User: My target is an HMA domain-containing protein from Candidatus Beckwithbacteria, possibly just one domain of it. The site is a mostly helical surface together with the start of the chain, and the binder is a nanobody.

Target: MWPFKKKLQRLQGENQKIKISGMHCSSCAMNIDNSLEEISGVISSKTNYAKGETTIVFKEGKANQAAAKKVIEALGYKVIE

Starting nanobody: QVQLVETGGGLVQTGGSLRLSCKASGRDFKFYRMGWFRQAPGKERDFVAKIGIVDLLITYADSVKGRFTISRDNASNMVYLLMNNLKPEDTAVYYCAAHQRIRGSGGRYEETEYWGQGTQVTVSS

Here is the predicted structure of the unmutated complex.
Amino acid sequence: MWPFKKKLQRLQGENQKIKISGMHCSSCAMNIDNSLEEISGVISSKTNYAKGETTIVFKEGKANQAAAKKVIEALGYKVIE
Amino acid sequence: QVQLVETGGGLVQTGGSLRLSCKASGRDFKFYRMGWFRQAPGKERDFVAKIGIVDLLITYADSVKGRFTISRDNASNMVYLLMNNLKPEDTAVYYCAAHQRIRGSGGRYEETEYWGQGTQVTVSS
């Protein structure tokens, strides 16, 4: 079994929205979510392919939009302010 | 559909080094999380190292931190494990693994994992 630690669902977190360009299919969104959810302090990530937008829920006090940006750009997409 | 083949195992003296290679075949290698696991005789398979879709997402088991380095090359579909300062307790069959989590209908996650056949690493006293 793959030993990724699955976070327990938490209702308390800090939401951040990031605009992304360069997504051309729904699998792109899933790869973004999978990678963002591996960042320390990220509870969940939901990327809306049609809107070009990612909503990230960070653990309280662990918001790190810079790390999220680095991951998204390493996957080959661009973060739009 | 991903096939994984490990190479680079062998017999080495304590304190020595080896580099394991894992060649992945199949599409979309760059979208798989990759990892190395090991299994000594009579023991369960243990986690060694993992690397995410991007190089920024690397994790090691505590027993190998500072000695082992995982890396990947998406252009060649390769994953590597550089093992330095080897100890007899590192003796095991080493497995390469690929993993992807896919969101299915209704928002549930589905997980797919692939494993290589393994390569033997033996560290002598």
């Amino acid at each position: 079994m793959w030993p990724f630690k699955k976070k327990l669902q938490r209702l308390q977190g800090e939401n951040q929205k990031i605009k992304i360009s360069g997504m051309h299919c729904s699998s792109c969104a899933m790869n973004i979510d999978n990678s963002l959810e591996e960042i320390s302090g990220v509870i969940s990530s939901k990327t809306n392919y049609a809107k070009g937008e990612t909503t990230i829920v960070f653990k309280e006090g662990k918001a790190n939009q810079a790390a999220a940006k680095k991951v998204i750009e390493a996957l080959g997409y661009k973060v739009i302010e | 559909q991903v096939q994984l083949v490990e190479t680079g195992g062998g017999l080495v003296q304590t304190g020595g080094s080896l580099r394991l290679s894992c060649k992945a075949s199949g599409r979309d290698f760059k979208f798989y999380r990759m990892g190395w696991f090991r299994q000594a005789p009579g023991k369960e398979r243990d986690f060694v190292a993992k690397i995410g879709i991007v190089d920024l997402l690397i994790t090691y088991a505590d027993s190998v931190k500072g000695r082992f380095t995982i890396s990947r090359d998406n252009a060649s579909n390769m994953v590597y494990l550089l093992m330095n300062n080897l100890k007899p307790e590192d003796t095991a069959v080493y497995y390469c693994a690929a993993h992807q989590r896919i969101r299915g209908s209704g928002g549930r996650y589905e997980e797919t994992e692939y494993w290589g056949q393994g390569t033997q690493v033996t560290v002598s006293s």

Model: Every structure and binding effect here is computed, not measured. Numbering runs sequentially along each chain, without an antibody scheme. Mutations are always in the binder, and each mutant is compared with the parent, the best design so far.

User: Binder F31 lies against target N31, L57 against target S35 and V71, and R103 grazes target M30 and K46. True or false: F31T/L57S/R103E weakens binding.

Model: True, predicted binding is weaker. The mutant cannot be placed reliably, so its contacts are unknown. Serine may leave target V71 poorly covered, but any of the three mutations could be responsible.

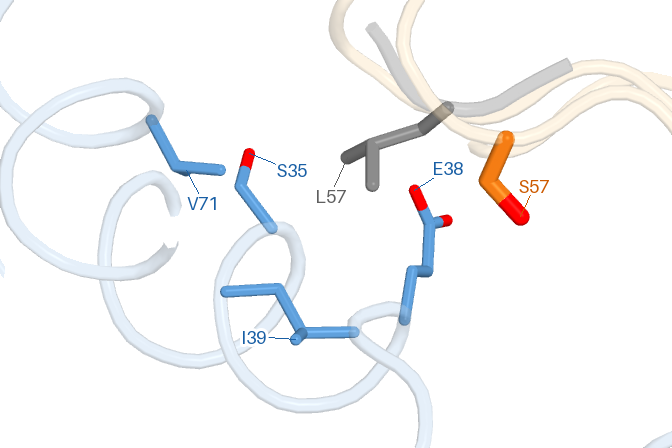
L57S beside target S35, E38, I39 and V71, with the old side chain gray, the new one orange and target residues blue. These views use one predicted model apiece and draw its polar contacts as dashes; the discussion ignores those that don't recur across predictions.

User: Y109 in CDR3 hydrogen-bonds to target E37. Y109R: good idea or bad idea?

Model: Neither, really. Predicted binding holds steady, and the parent stays. Arginine forms salt bridges with target D33 and E37, which may only repay the cost of taking those charges out of water.

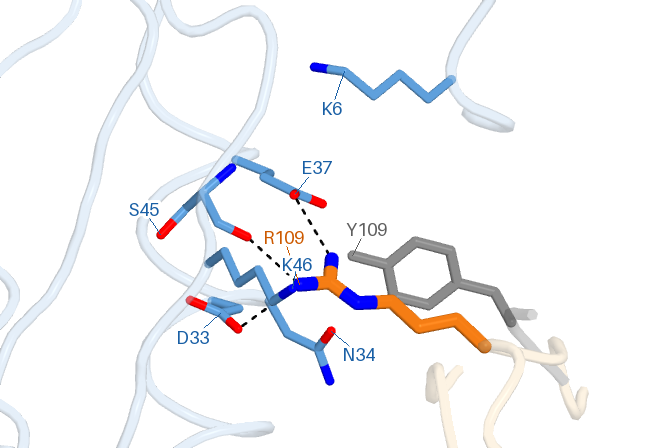
Y109R with target D33 and E37.

User: H99 rests on target W2. Were the binder to carry F31T/H99R/Y109K, also changing its partners for target N31 and E37, how would it fare?

Model: Likely on par with the parent. R99 reaches target W2 and F4, while T31 only brushes target N31, and K109 skims target D33 and E37. The modelled gains and losses may cancel.

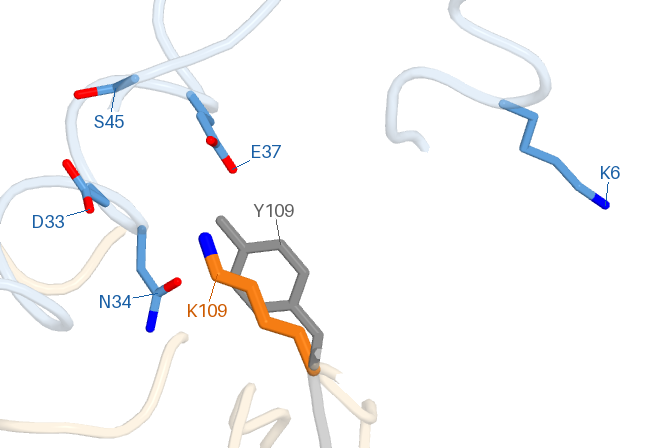
Y109K near target D33 and E37.

User: G35 grazes target W2, while R101 hydrogen-bonds to target N34 and pairs with target E37, close to the target's positive K6. Does G35P/R101T lose affinity?

Model: Yes, predicted affinity is lost, and no dependable pose emerges. Threonine cannot replace arginine's salt bridge, and proline could strain the backbone; their effects are not separated.

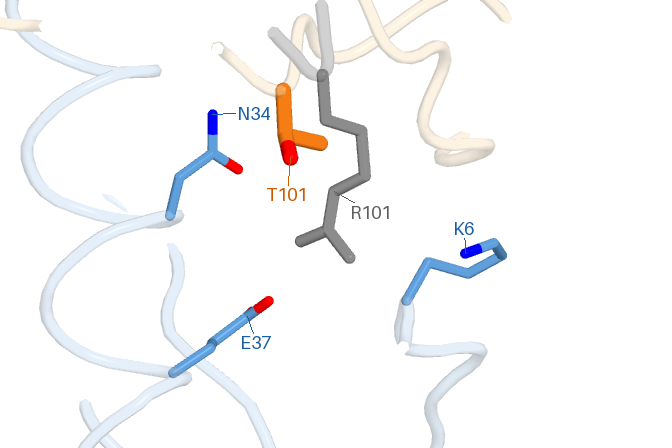
R101T with target K6, N34 and E37.

User: H99, in CDR3, leans on target W2. Is binding lower or higher after H99Y?

Model: Neither; the prediction is essentially the same, so histidine stays. Tyrosine keeps target W2 and adds target K5, but binder R101 loses its salt bridge to target E37, which may offset the extra contact.

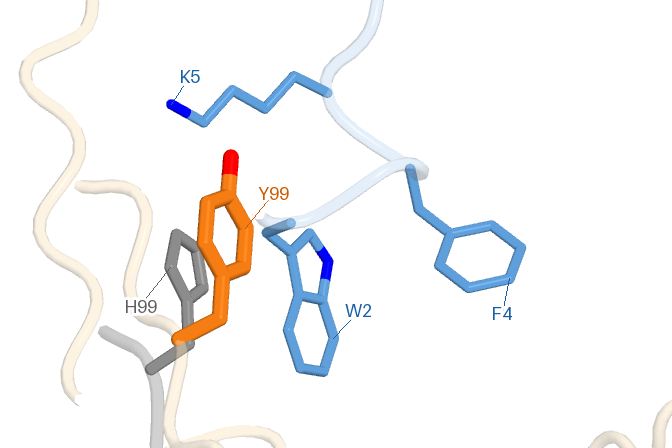
H99Y with target W2, F4 and K5.

User: R33 touches target W2, pairs with target E38 and hydrogen-bonds to the target's N34 backbone. L57 covers target S35 and V71, and E113 skims target M1 and W2. What would you anticipate from R33H/L57H/E113M?

Model: A predicted decline, with the placement uncertain. Histidine at 57 may be too polar for target V71, though no single mutation can be blamed.

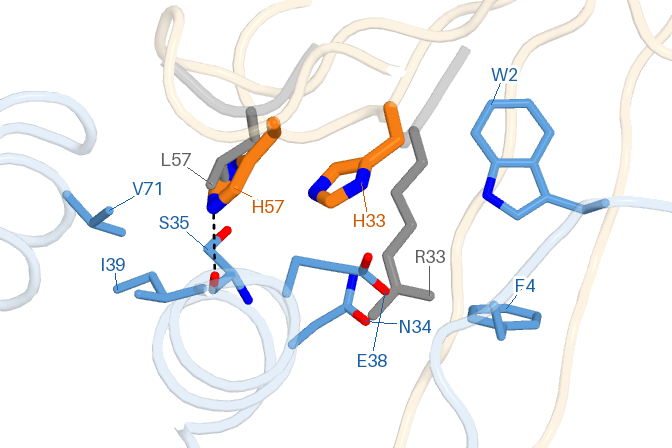
L57H and R33H with target W2, N34, S35, E38 and V71.

User: Besides R33 in CDR1, there is I53 in CDR2, against target L75, and G106 in CDR3, with no lasting target contact. True or false: R33N/I53L/G106S makes a weaker binder.

Model: False, it is predicted to be stronger and becomes the parent. N33 still sits against target W2 and E38, without the salt bridge. L53 reaches target N31 as well as L75, and S106 finds no regular partner. A better fit at 33 or 53 is plausible, but the credit cannot be divided.

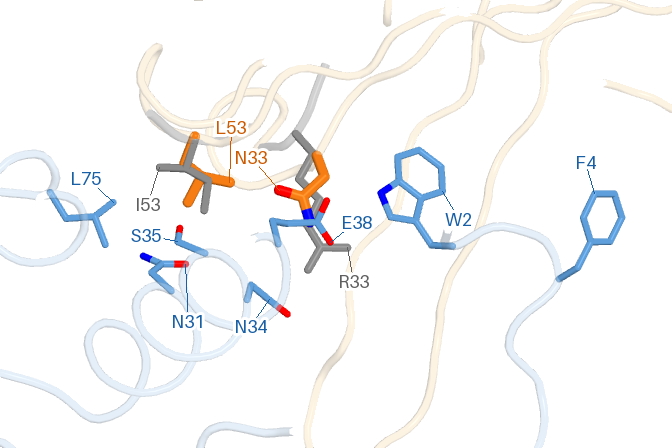
R33N and I53L with target W2, N31, E38 and L75.

User: In this parent, Y109 hydrogen-bonds to target D33. Is Y109S a good or bad idea?

Model: Neither. Modelled binding holds, and tyrosine stays. Serine makes no persistent contact with the target, suggesting that the hydrogen bond contributes little.

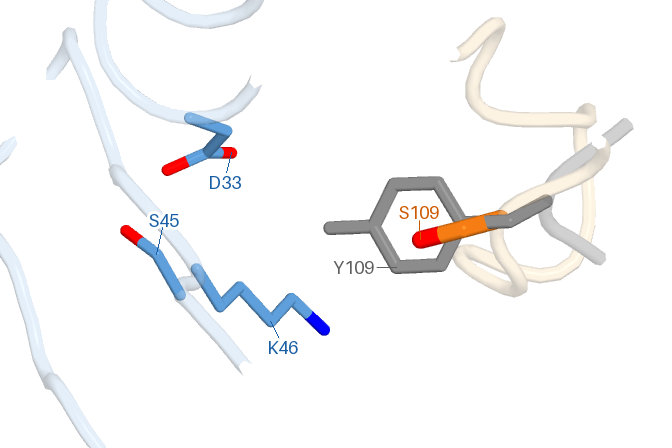
Y109S near target D33, S45 and K46.

User: L53 touches target N31 and L75, and H99 touches target W2. How would a binder carrying L53F/H99N fare?

Model: Far worse than the parent, by prediction, and without a trustworthy pose. Phenylalanine may be too bulky at 53, or asparagine too small to support target W2.

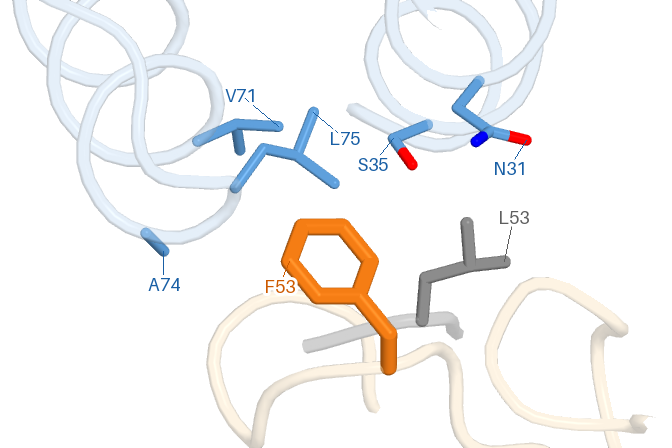
L53F with target N31, V71, A74 and L75.

User: N33 meets target W2 and E38, and L56 in CDR2 lies along target K70. Does N33T/L56R lose affinity?

Model: Yes, computed affinity falls. T33 keeps target W2 and hydrogen-bonds to target E38. R56 still lies along target K70 but brings a positive charge close to it. Repulsion is a reasonable suspect, although threonine may contribute.

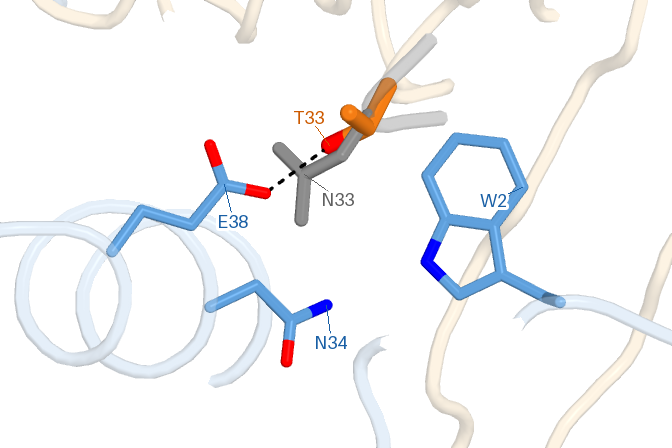
N33T with target W2, N34 and E38.

User: In CDR3, Q100 just brushes target N34, and E113 target W2. Is binding lower or higher after Q100R/E113Y?

Model: Higher in the prediction, and both mutations carry forward. Y113 settles against target W2 and P3, while R100 only skims target N31 and N34. Elsewhere, binder R101 gains packing against target N34, and Y109 against target M30. An aromatic ring probably suits tryptophan and proline better than glutamate does, though its effect is not isolated.

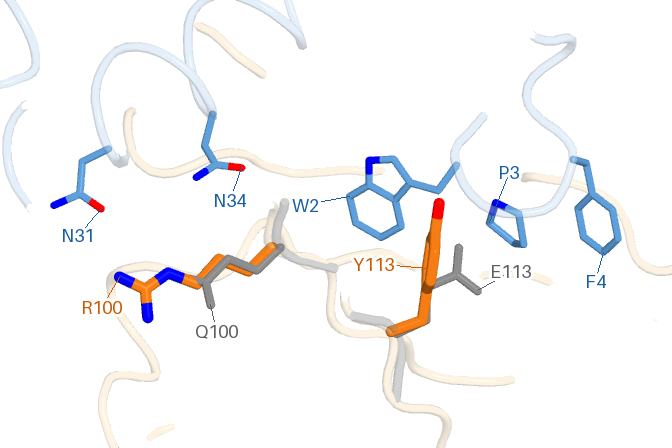
E113Y and Q100R with target W2, P3, N31 and N34.

User: M34 grazes target W2, R100 grazes target N31 and N34, and Y109 touches target M30 and hydrogen-bonds to target D33. What would you expect from M34L/R100P/Y109L?

Model: A large predicted decline. There is no reliable pose to explain it, but proline could distort CDR3 right beside binder R101.

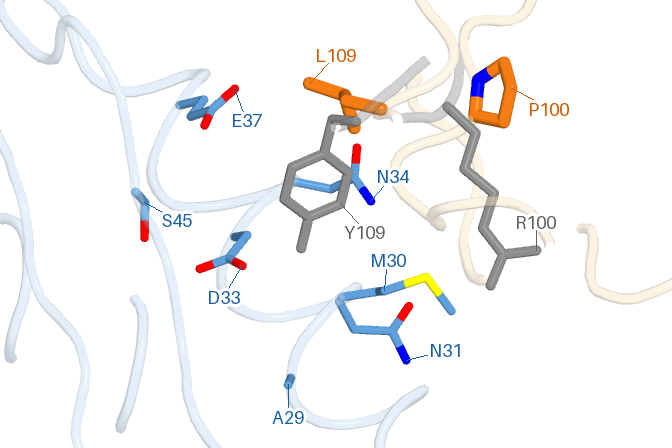
Y109L and R100P, laid onto the parent's pose, with target M30, N31, D33 and N34.

User: N33 now contacts target W2 and hydrogen-bonds to target E38. True or false: N33K weakens binding.

Model: True, predicted binding is far weaker. Lysine keeps both neighbours and even forms a salt bridge with target E38. However, binder R101 loses packing against target N34 and E37, and Y109 against target D33. The longer side chain may unsettle CDR3, costing more than the charge pair earns.

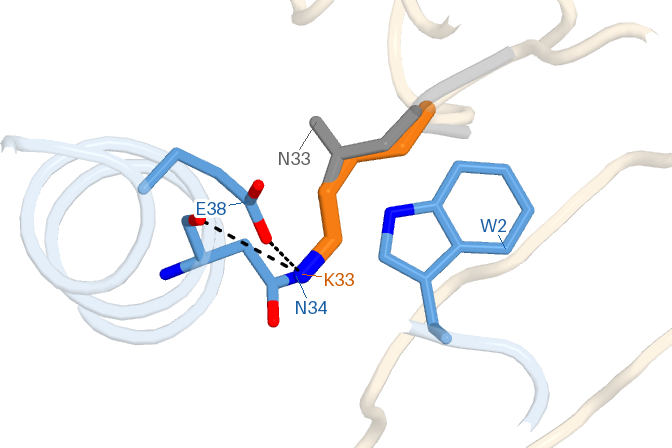
N33K with target W2, N34 and E38.

User: F31 in CDR1 still rests on target N31. F31E: good idea or bad?

Model: Good idea: predicted affinity rises, and this is the new parent. Glutamate also rests on target N31, and the binder sheds a little packing elsewhere, so the contacts do not explain the gain. A polar side chain may simply suit this spot better.

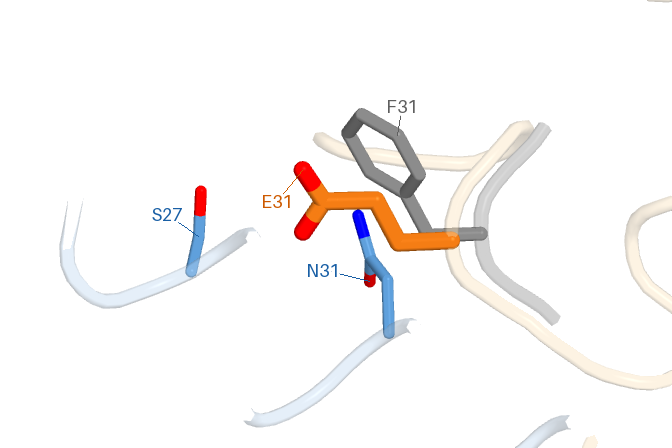
F31E with target S27 and N31.

User: Y109 lies against target M30 and hydrogen-bonds to target D33. Were the binder to carry Y109L alone, how would it fare?

Model: It is expected to be on par with the parent, which stays. Leucine keeps target M30 and gives up the hydrogen bond, which again seems dispensable. This also hints that the earlier M34L/R100P/Y109L decline comes from the other two mutations.

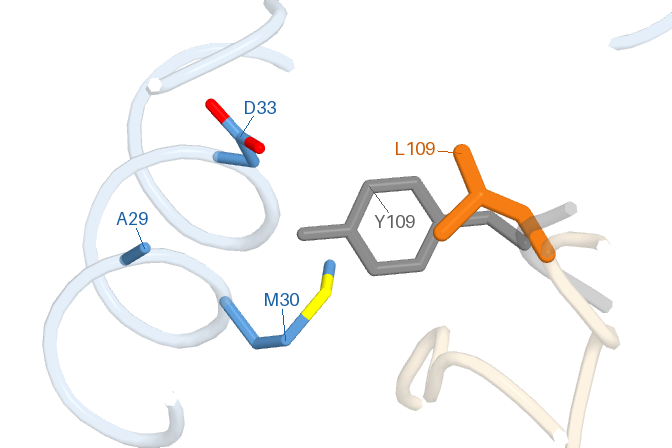
Y109L with target A29, M30 and D33.

User: L53 contacts target N31 and L75. R101 has a backbone hydrogen bond to target N34 and a salt bridge to target E37, and R103 brushes target M30. Does L53I/R101K/R103S lose affinity?

Model: Yes, a great deal in the prediction. All three replacements keep those contacts, but K101 sits near the target's positive K5, and binder L56 comes away from target K70. Repulsion or shifted packing may matter, though these modest changes hardly explain so large a loss.

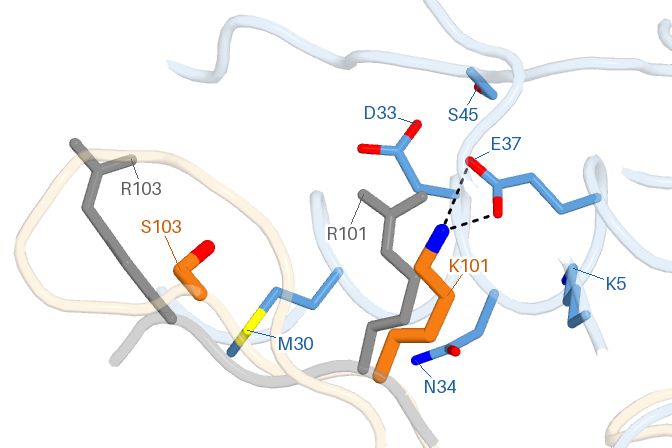
R101K and R103S with target K5, M30, N34 and E37.

User: E31 touches target N31, while K50 in CDR2 lies against target W2 and forms a salt bridge with target E38. Is binding lower or higher after E31G/K50A?

Model: Predicted binding is much lower. G31 scarcely reaches target N31, and A50 keeps target W2 but loses E38. Leaving that acid without its lysine partner is a plausible cause, and glycine may also loosen CDR1.

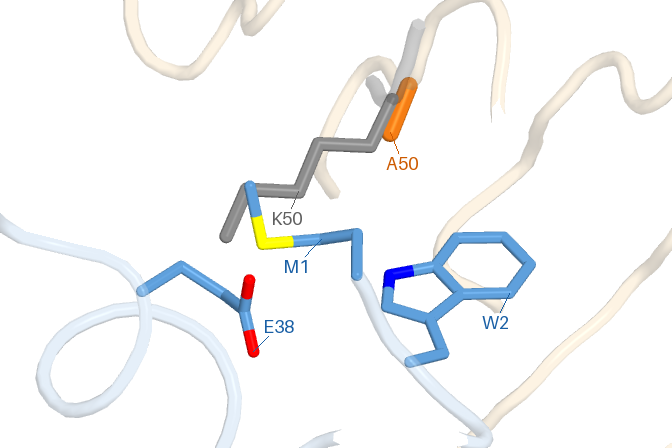
K50A with target M1, W2 and E38.

User: H99 rests on target W2, and Y113 now only skims target P3 and K5. What outcome would you anticipate for H99Y/Y113F?

Model: A predicted improvement, and both mutations are kept. Y99 contacts target W2 and K5, F113 sits against target W2 and P3, and binder R103 gains contact with target M30. The two rings may enclose the tryptophan together. H99Y alone is neutral in the starting design, so the gain may depend on F113 or on the other accumulated mutations.

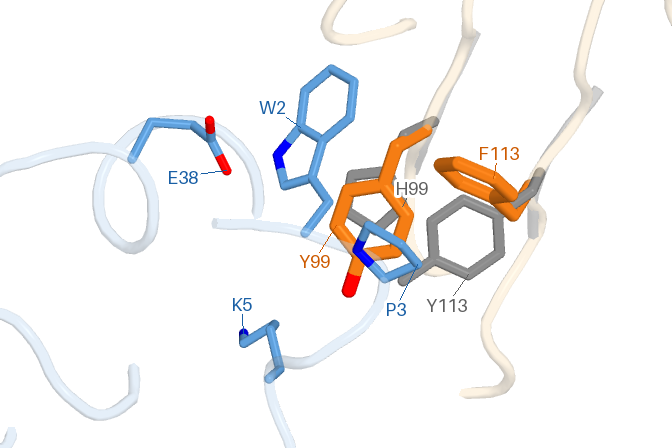
H99Y and Y113F with target W2, P3, K5 and E38.

User: M34 lightly touches target W2, and L56 lies along target K70. True or false: M34V/L56Q weakens binding.

Model: True, modelled binding is weaker. V34 still grazes target W2, but Q56 leaves target K70 and only brushes target V71 and A74. Binder N33 also loses its hydrogen bond to the target's N34 backbone. Leucine may suit the lysine's hydrocarbon stem better than glutamine or arginine, though neither replacement appears alone.

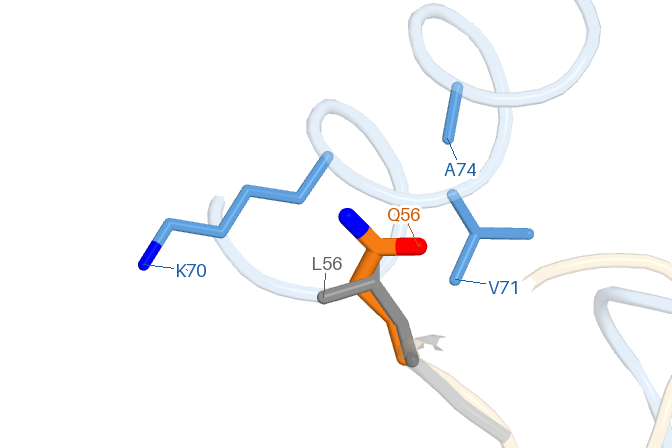
L56Q with target K70, V71 and A74.

User: Which design is best overall?

Model: The one carrying F31E/R33N/I53L/H99Y/Q100R/G106S/E113F relative to the start. Its predicted binding is far better, and its interface is modelled with confidence.

Final nanobody: QVQLVETGGGLVQTGGSLRLSCKASGRDFKEYNMGWFRQAPGKERDFVAKIGLVDLLITYADSVKGRFTISRDNASNMVYLLMNNLKPEDTAVYYCAAYRRIRGSSGRYEETFYWGQGTQVTVSS

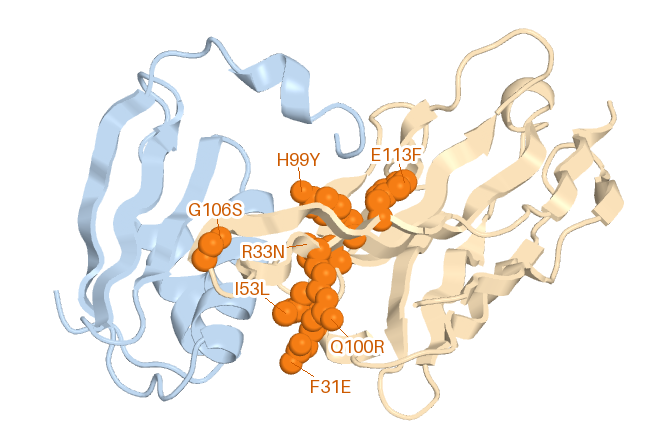
The final complex, with the target pale blue, the binder pale orange and side chains that differ from the start as orange spheres.

User: So what does this target want from a binder?

Model: The predictions favor aromatic rings around the start of the target chain, especially W2 and P3, supplied by binder Y99 and F113 alongside framework F37 and F47. They also favor aliphatic side chains in CDR2, where binder L53, V54, L56 and L57 cover target K70, V71, A74 and L75.

Along the acidic helix, the favored design pairs binder K50 with target E38, R101 with target E37, and R103 with target D33. It has a compact asparagine at binder position 33 and glutamate at 31. Position 109 is tolerant, accepting arginine, serine or leucine with little predicted change.

The clearest thing to avoid is lysine at 33, despite its salt bridge. The predictions also disfavor mutants with polar residues at 56 or 57, phenylalanine at 53, proline at 35 or 100, or replacements of K50, R101 or R103. Those warnings are less certain, because each comes from several mutations made together.